# Variants of a minibinder against YoeB

The binder covered a surface of the bacterial endoribonuclease YoeB made up of the N-terminal strand and a neighbouring helical face, where aromatic and aliphatic side chains lie beside a few basic ones.

Target sequence: MARTLQWDFDAWEDYLYWQSYDKKILKRINQLIKDIIRNPFDGIGKPEPLKKNLAGLWSRRIDDEHRIVYIIESDVIIILSCRGHYN

Starting binder, 65 residues: DLELLRRYTPTFHVDFPDPEDDEDALVIAIVTDVETGEEVAVVEVPFADDDWILTGLDQLTRLVQ

Co-folded model of the target and the binder:
Amino acid sequence: MARTLQWDFDAWEDYLYWQSYDKKILKRINQLIKDIIRNPFDGIGKPEPLKKNLAGLWSRRIDDEHRIVYIIESDVIIILSCRGHYN
Amino acid sequence: DLELLRRYTPTFHVDFPDPEDDEDALVIAIVTDVETGEEVAVVEVPFADDDWILTGLDQLTRLVQ
Repeated sequence: MARTLQWDFDAWEDYLYWQSYDKKILKRINQLIKDIIRNPFDGIGKPEPLKKNLAGLWSRRIDDEHRIVYIIESDVIIILSCRGHYN
Repeated sequence: DLELLRRYTPTFHVDFPDPEDDEDALVIAIVTDVETGEEVAVVEVPFADDDWILTGLDQLTRLVQ
């Protein structure tokens, strides 16, 4: 089984922000990404599908304040954001 | 090094030889030039590495310099 992880540019900037500012949050994001790659729709961080204008996207909790948002297209997973909280 | 990382976005291909066990899974990390679309470096990192994204990135930045 093979999967591909890609990044929206803004999400990659979010990731590098955490690498510089809070390595505990970065480690949490790494754990979430590992789990997303194995199980895109189920696992840690309370995965949930988003609704309305964000339909088709998925979210998992980094902490109370921050979420990782991603989309699954076949065997490709694209990280769209990993800093902040959407509505 | 942040300037370098903004110019090159990484793509990670993960292969699971055993779909129920990721201990032997390998990550192929590829850096693509944002402007040309050309792949400029490729490395392998174990998926079991707790910091595999950063490990892959560190190796890739050495290759493009």

At the start, the binder's first strand paired with the target's through backbone hydrogen bonds, running from binder Phe12, Val14 and Phe16 to target Leu5, Arg3 and Met1. Its first helix lay against target Phe9 and Leu16, its second against Trp12, Tyr15 and Ile33, and its loops reached target Lys34 and Arg38. All structures and outcomes here are computed predictions, untested by experiment.

Trial 1. Phe47Tyr with Ile53Phe rendered the binder far more potent in predicted binding, and this variant became the incumbent. In the second helix, Phe53 kept the isoleucine's contacts with target Tyr15 and Ile33 but traded Trp12 for Trp7. In the preceding loop, Tyr47 still rested on target Lys34, though without the backbone hydrogen bond. A ring may have suited the aromatic patch, but neither edit could be credited alone.

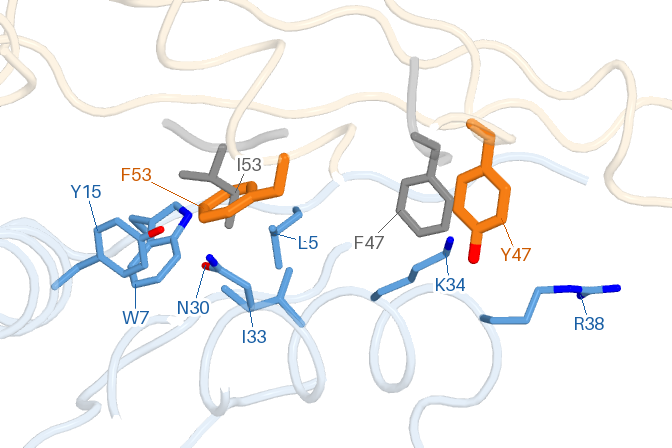
Ile53Phe and Phe47Tyr, with old side chains in gray, new ones in orange, and target residues including Trp7, Tyr15, Ile33 and Lys34 in blue. The close-ups each come from a single predicted structure, whose polar contacts are dashed; the text goes by what most predictions agree on, which may be fewer bonds.

Trial 2. What Leu5Ala, Leu26Ile and Phe53Ile did together was reduce predicted binding. In the binder's first helix, Leu5 had lain against target Trp12, which alanine only grazed. Ile53 swapped target Trp7 back for Trp12, while position 26, in the second strand, made no lasting contact in either form. Lost hydrophobic packing was a plausible cause.

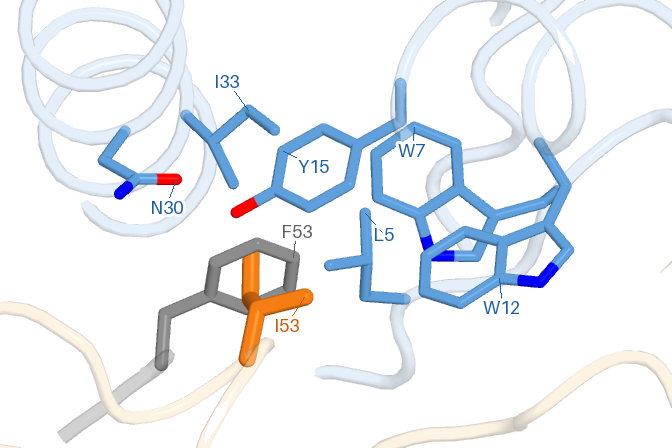
Phe53Ile among target Trp7, Trp12, Tyr15 and Ile33.

Trial 3. Under Val14Trp, Asp15Val and Phe53Asp, modelled affinity went down sharply, and the binder could not be placed reliably. In the first strand, Val14 had touched target Ile37, while Asp15 had only skimmed Met1 and Ala2. Tryptophan may have crowded the paired strands, and a carboxylate at 53 would be costly to bury among target Trp7, Tyr15 and Ile33.

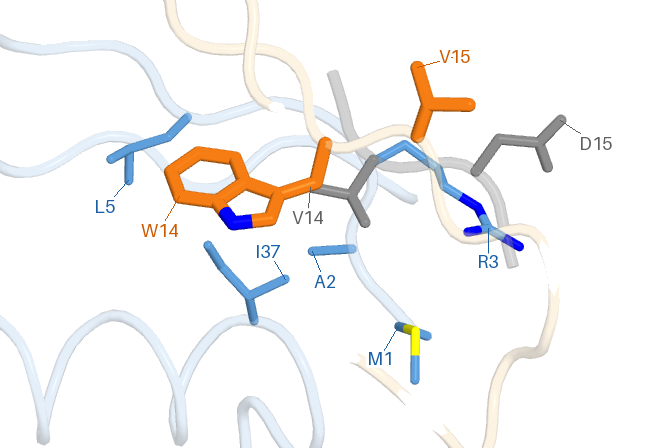
Val14Trp and Asp15Val beside target Met1, Ala2, Arg3, Leu5 and Ile37.

Trial 4. With Leu2Arg, Phe53Ala and Leu54Phe, the design was predicted to rank far below the incumbent as a binder. Again no dependable complex emerged. Binder Leu2 had leaned on target Gln19, and Leu54 had lightly touched target Tyr15 and Asn30. Alanine at 53 probably left a hydrophobic gap, although the other edits may have contributed.

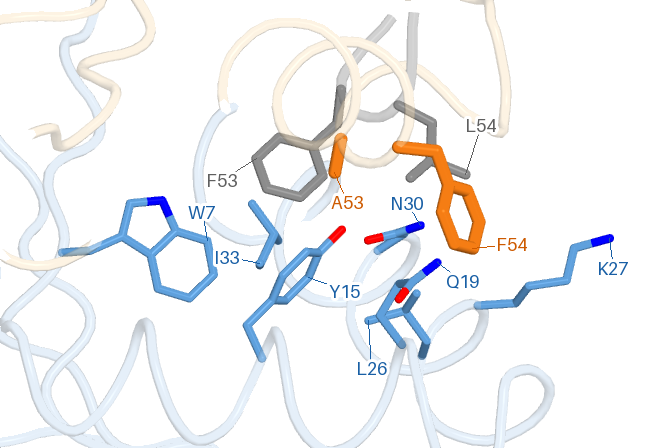
Phe53Ala and Leu54Phe with target Trp7, Tyr15, Gln19, Asn30 and Ile33.

Trial 5. For Leu5Ala alone, predicted binding deteriorated greatly relative to the incumbent. The binder's leucine had packed against target Trp12 and hydrogen-bonded to it through the backbone, whereas the alanine variant had no trustworthy placement. This version of the interface apparently depended on the larger side chain.

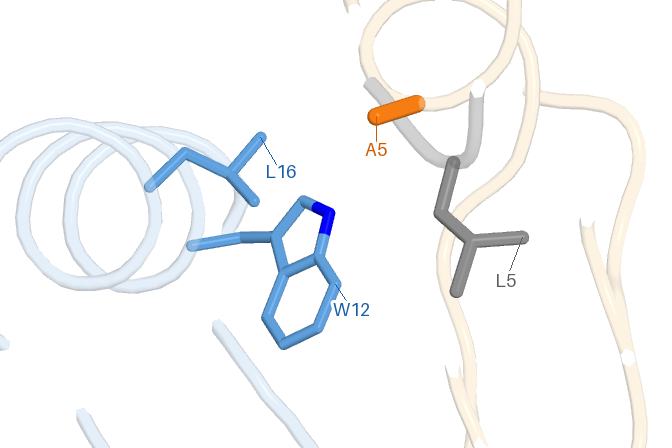
Binder Leu5Ala next to target Trp12 and Leu16.

Trial 6. Leu5Ala with Leu57Trp rendered the binder far less potent in the prediction. In the second helix, Trp57 kept the leucine's contact with target Trp12 but exchanged Tyr15 for Leu16, while Ala5 merely brushed the surface. Binder Leu2 and Arg6 came off target Gln19 and Leu16, suggesting a looser first helix that the added bulk did not make up for.

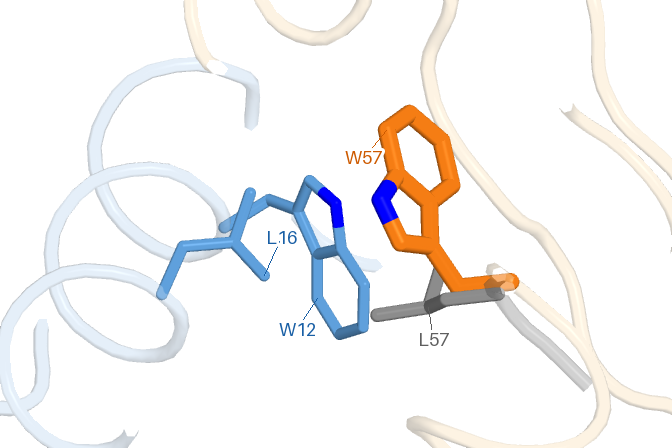
Leu57Trp near target Trp12 and Leu16, with the old binder superposed on the new pose.

Trial 7. The net effect of Pro19Leu, Phe53Met and Leu57Glu was to cut predicted binding severely. Loop position 19 lost its backbone hydrogen bond to target Arg38, whereas Met53 retained the phenylalanine's partners. Glu57 brought a charge against target Trp12 and Leu16, and binder Leu5 slipped from that tryptophan to Leu16. A carboxylate on so nonpolar a patch seemed unfavorable, but its share of the loss was not isolated.

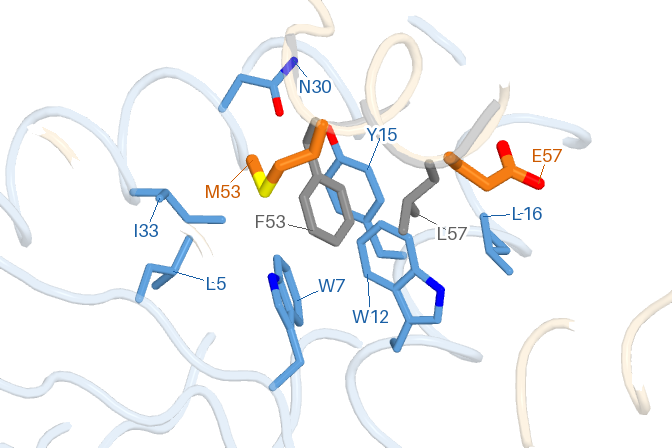
Phe53Met and Leu57Glu near target Trp7, Trp12, Tyr15, Leu16 and Ile33, with the old binder overlaid on the new pose.

Trial 8. Under Leu57Trp alone, computed affinity fell steeply. The indole again met target Trp12 and Leu16, giving up Tyr15. New contacts formed elsewhere, but binder Leu5 lost its hydrogen bond to target Trp12, and binder Leu2 and Arg6 lost packing. In this setting, the large ring may have competed with the first helix for room.

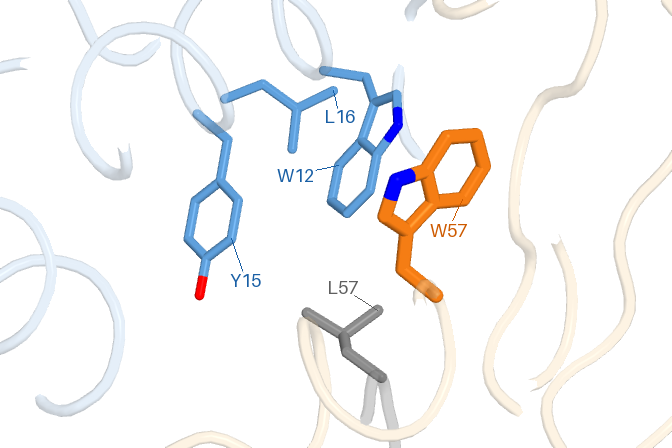
Leu57Trp with target Trp12, Tyr15 and Leu16.

Trial 9. With Pro10Trp, the design ranked far below the incumbent in expected binding. The proline, early in the first strand, had nestled against target Trp7 and Trp12, and its replacement reached only Trp12. Binder Phe53 also lost target Ile33, so the bulkier residue probably disturbed the surrounding packing.

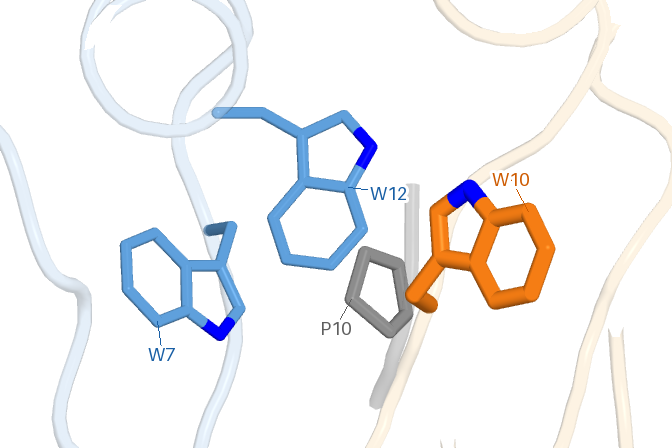
Pro10Trp beside target Trp7 and Trp12.

Trial 10. For Leu5Ala, Phe53Ile and Leu57Trp combined, predicted binding improved, and all three were carried into a new incumbent. Ile53 contacted target Leu5, Trp7, Trp12, Tyr15 and Ile33, Trp57 covered target Trp12 and Leu16, and Ala5 made only glancing contact. Leu5Ala and Leu57Trp had fared very poorly both singly and together, and this variant differed from that of trial 6 only at position 53. Isoleucine therefore made the difference in this background, perhaps because its smaller side chain let the second helix settle with a tryptophan one turn along.

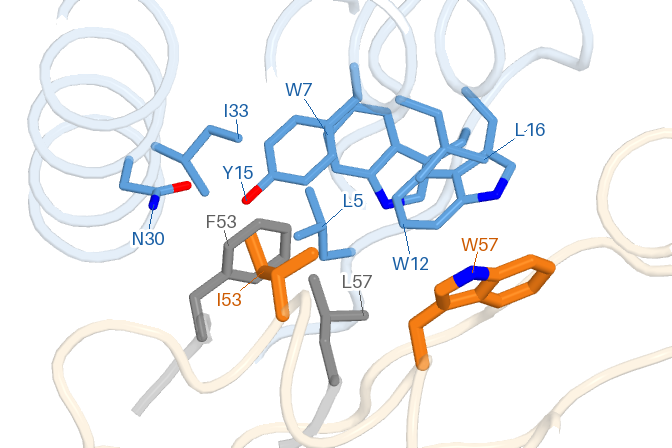
Phe53Ile and Leu57Trp against target Leu5, Trp7, Trp12, Tyr15, Leu16 and Ile33.

Trial 11. Pro10Glu left the binder far less potent in modelled binding. Proline had sat against target Trp12, whereas glutamate scarcely reached that residue or target Leu5 and Trp7. Taken with Pro10Trp, this suggested a need for proline's compact nonpolar ring, its backbone restraint, or both.

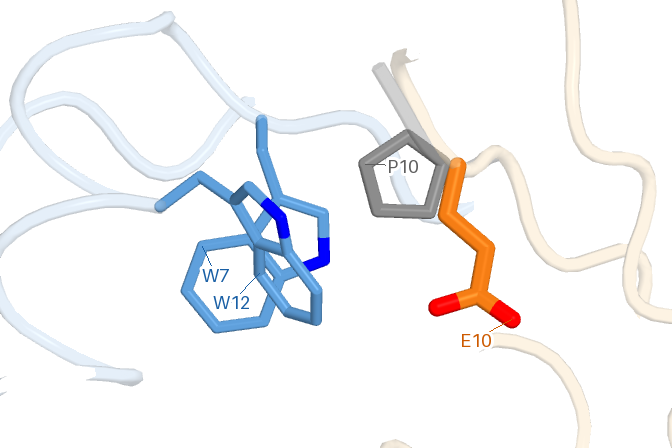
Pro10Glu beside target Trp7 and Trp12.

Trial 12. What Thr11Val did, basically, was leave predicted binding as it was, so the incumbent kept threonine. Both side chains lay against Gln6 on the target's strand. They are beta-branched and similar in size, and the hydroxyl seemed to add little.

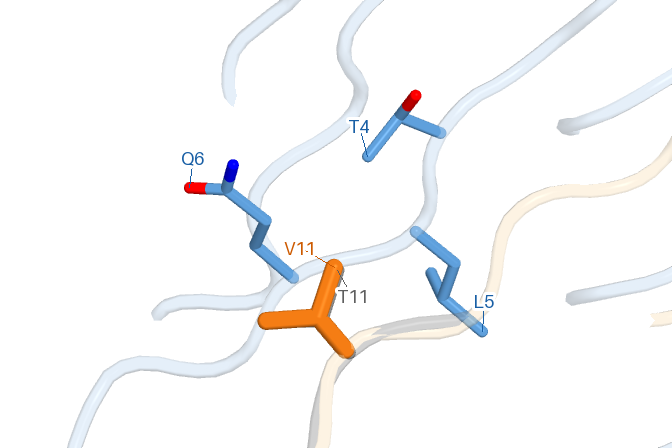
Thr11Val opposite target Thr4, Leu5 and Gln6.

Trial 13. Under Val31Leu, predicted affinity went up, and the variant became the incumbent. Neither residue at this second-strand position had any persistent contact with the target. Elsewhere, binder Trp52 gained target Lys34 and binder Phe16 lost target Arg38. The contacts did not explain the gain, though altered packing within the binder was possible.

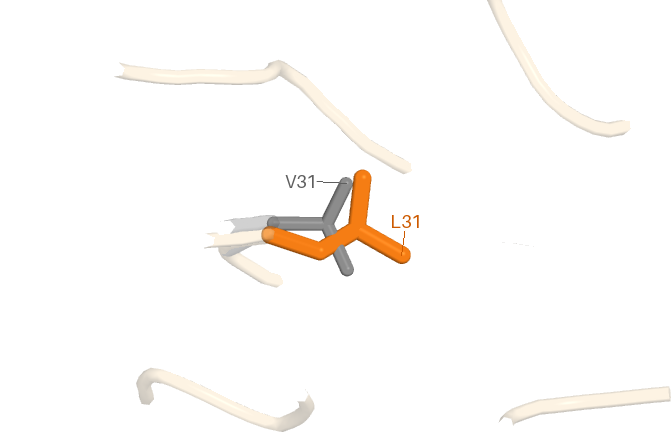
Val31Leu, with no target residue near enough to be drawn.

Trial 14. With Phe12Gly, the design was expected to rank far below the incumbent as a binder. Phe12 had paired with the backbone of target Leu5 and packed against Leu5 and Trp7, but glycine hardly touched the target. The binder shifted: its Val14 now bonded to target Leu5 instead of Arg3, and the hydrogen bonds to target Thr4 and Met1 vanished. Losing the ring and loosening the backbone apparently let the strand slip out of register.

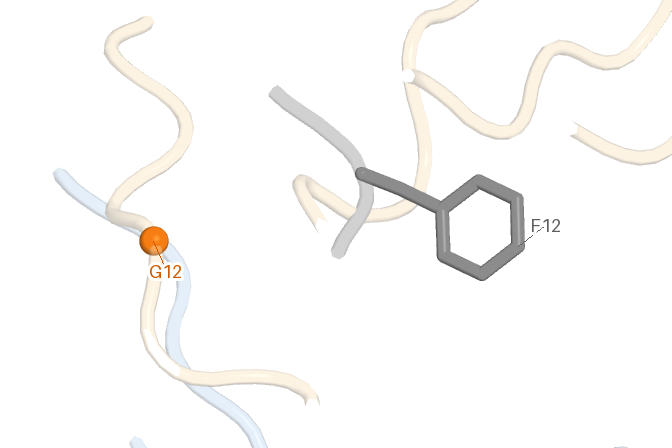
Phe12Gly, with the old binder superposed on the new pose and no target residue near enough to be drawn.

Trial 15. For Phe16Asp, Glu39Val and Leu54Pro, computed binding deteriorated badly against the incumbent. Asp16 kept the backbone bond to target Met1 and replaced packing on Met1 and Ile37 with a salt bridge to Arg38. Loop position 39 stayed out of steady contact. Position 54 lost target Tyr15 and Gln19, and neighbouring Ile53 lost target Ile33. Proline may have distorted the second helix, though it was not tested alone.

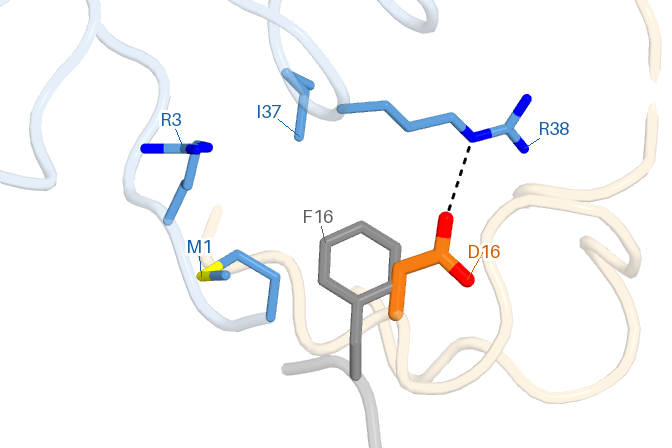
Phe16Asp with target Met1, Arg3, Ile37 and Arg38.

Trial 16. Tyr47Lys rendered the binder less potent, as modelled. In the incumbent, Tyr47 both packed against target Lys34 and made a backbone hydrogen bond to it. Lysine held no stable contact, and binder Trp52 also let go of Lys34. Loss of the ring and repulsion between like charges were both reasonable explanations.

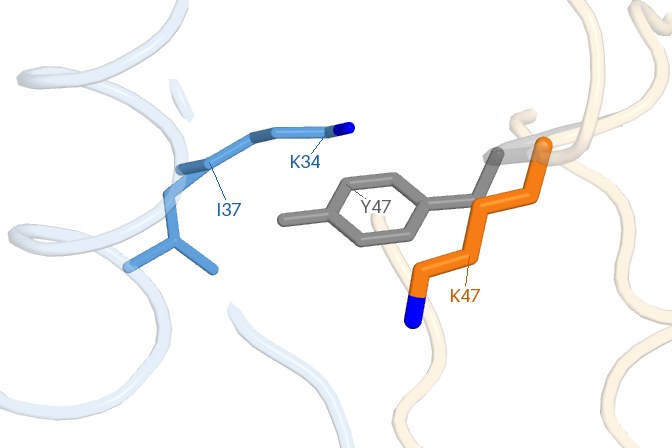
Tyr47Lys near target Lys34 and Ile37.

Trial 17. What Phe16Asn did was leave predicted binding about where it stood, and the incumbent was retained. Asparagine gave up the packing on target Met1 and Ile37 but preserved the backbone bond to Met1. Meanwhile binder Tyr47 picked up target Ile37, and binder Asp22 formed a salt bridge with target Lys34. The ring seemed dispensable, perhaps because these contacts compensated.

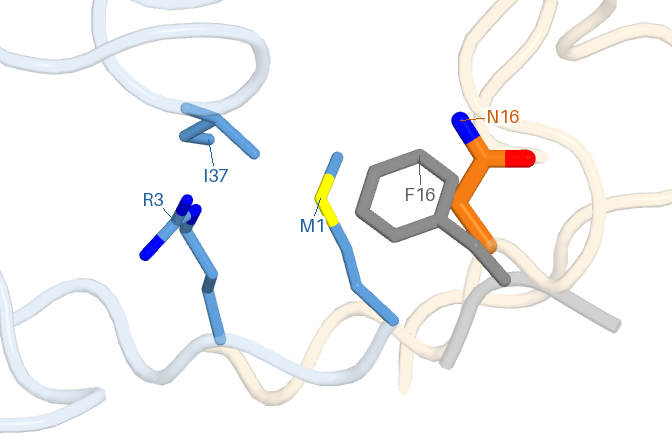
Phe16Asn with target Met1, Arg3 and Ile37.

The best design overall was that of trial 13, which was predicted to bind far better than the start. It carried Leu5Ala, Val31Leu, Phe47Tyr and Leu57Trp, with position 53 back at its original isoleucine.

Final sequence: DLELARRYTPTFHVDFPDPEDDEDALVIAILTDVETGEEVAVVEVPYADDDWILTGWDQLTRLVQ

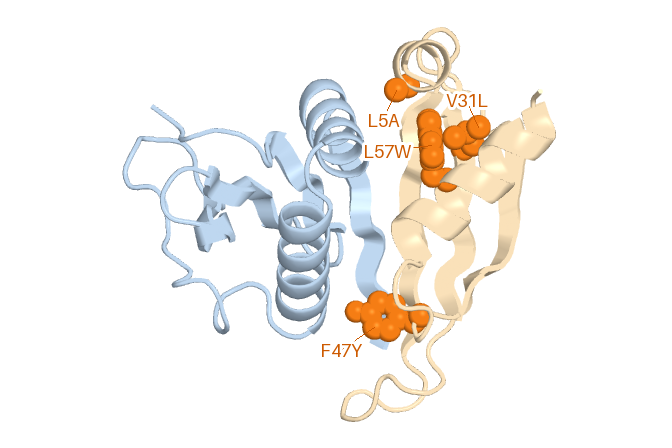
The final complex, with the target in pale blue, the binder in pale orange, and side chains that differ from the start as orange spheres.

The predictions favored a binder whose first strand paired in register with the target's N-terminal strand through positions 12, 14 and 16. Along that strand they preferred proline at 10, against target Trp12, and phenylalanine at 12, over target Leu5 and Trp7. Position 11 accepted threonine or valine, and position 16 phenylalanine or asparagine.

On the helical face they favored hydrophobic cover from binder Trp52, Ile53, Leu54 and Trp57, spread across target Trp12, Tyr15, Leu16, Ile33 and Ile37. Binder positions 5, 53 and 57 were best chosen as a set: Phe53 went with leucines at 5 and 57, while Ile53 with Ala5 and Trp57 did better still. At the basic edge, the preferred design placed an aromatic residue at 47 against target Lys34 and kept Asp22 by target Arg38. Away from the interface, leucine was favored over valine at 31.

The predictions argued against tryptophan or glutamate at 10, glycine at 12, lysine at 47, and either Ala5 or Trp57 alongside Phe53. Acidic residues at 53 or 57, alanine at 53, tryptophan at 14 and proline at 54 also looked best avoided, though each was seen only in company with other edits.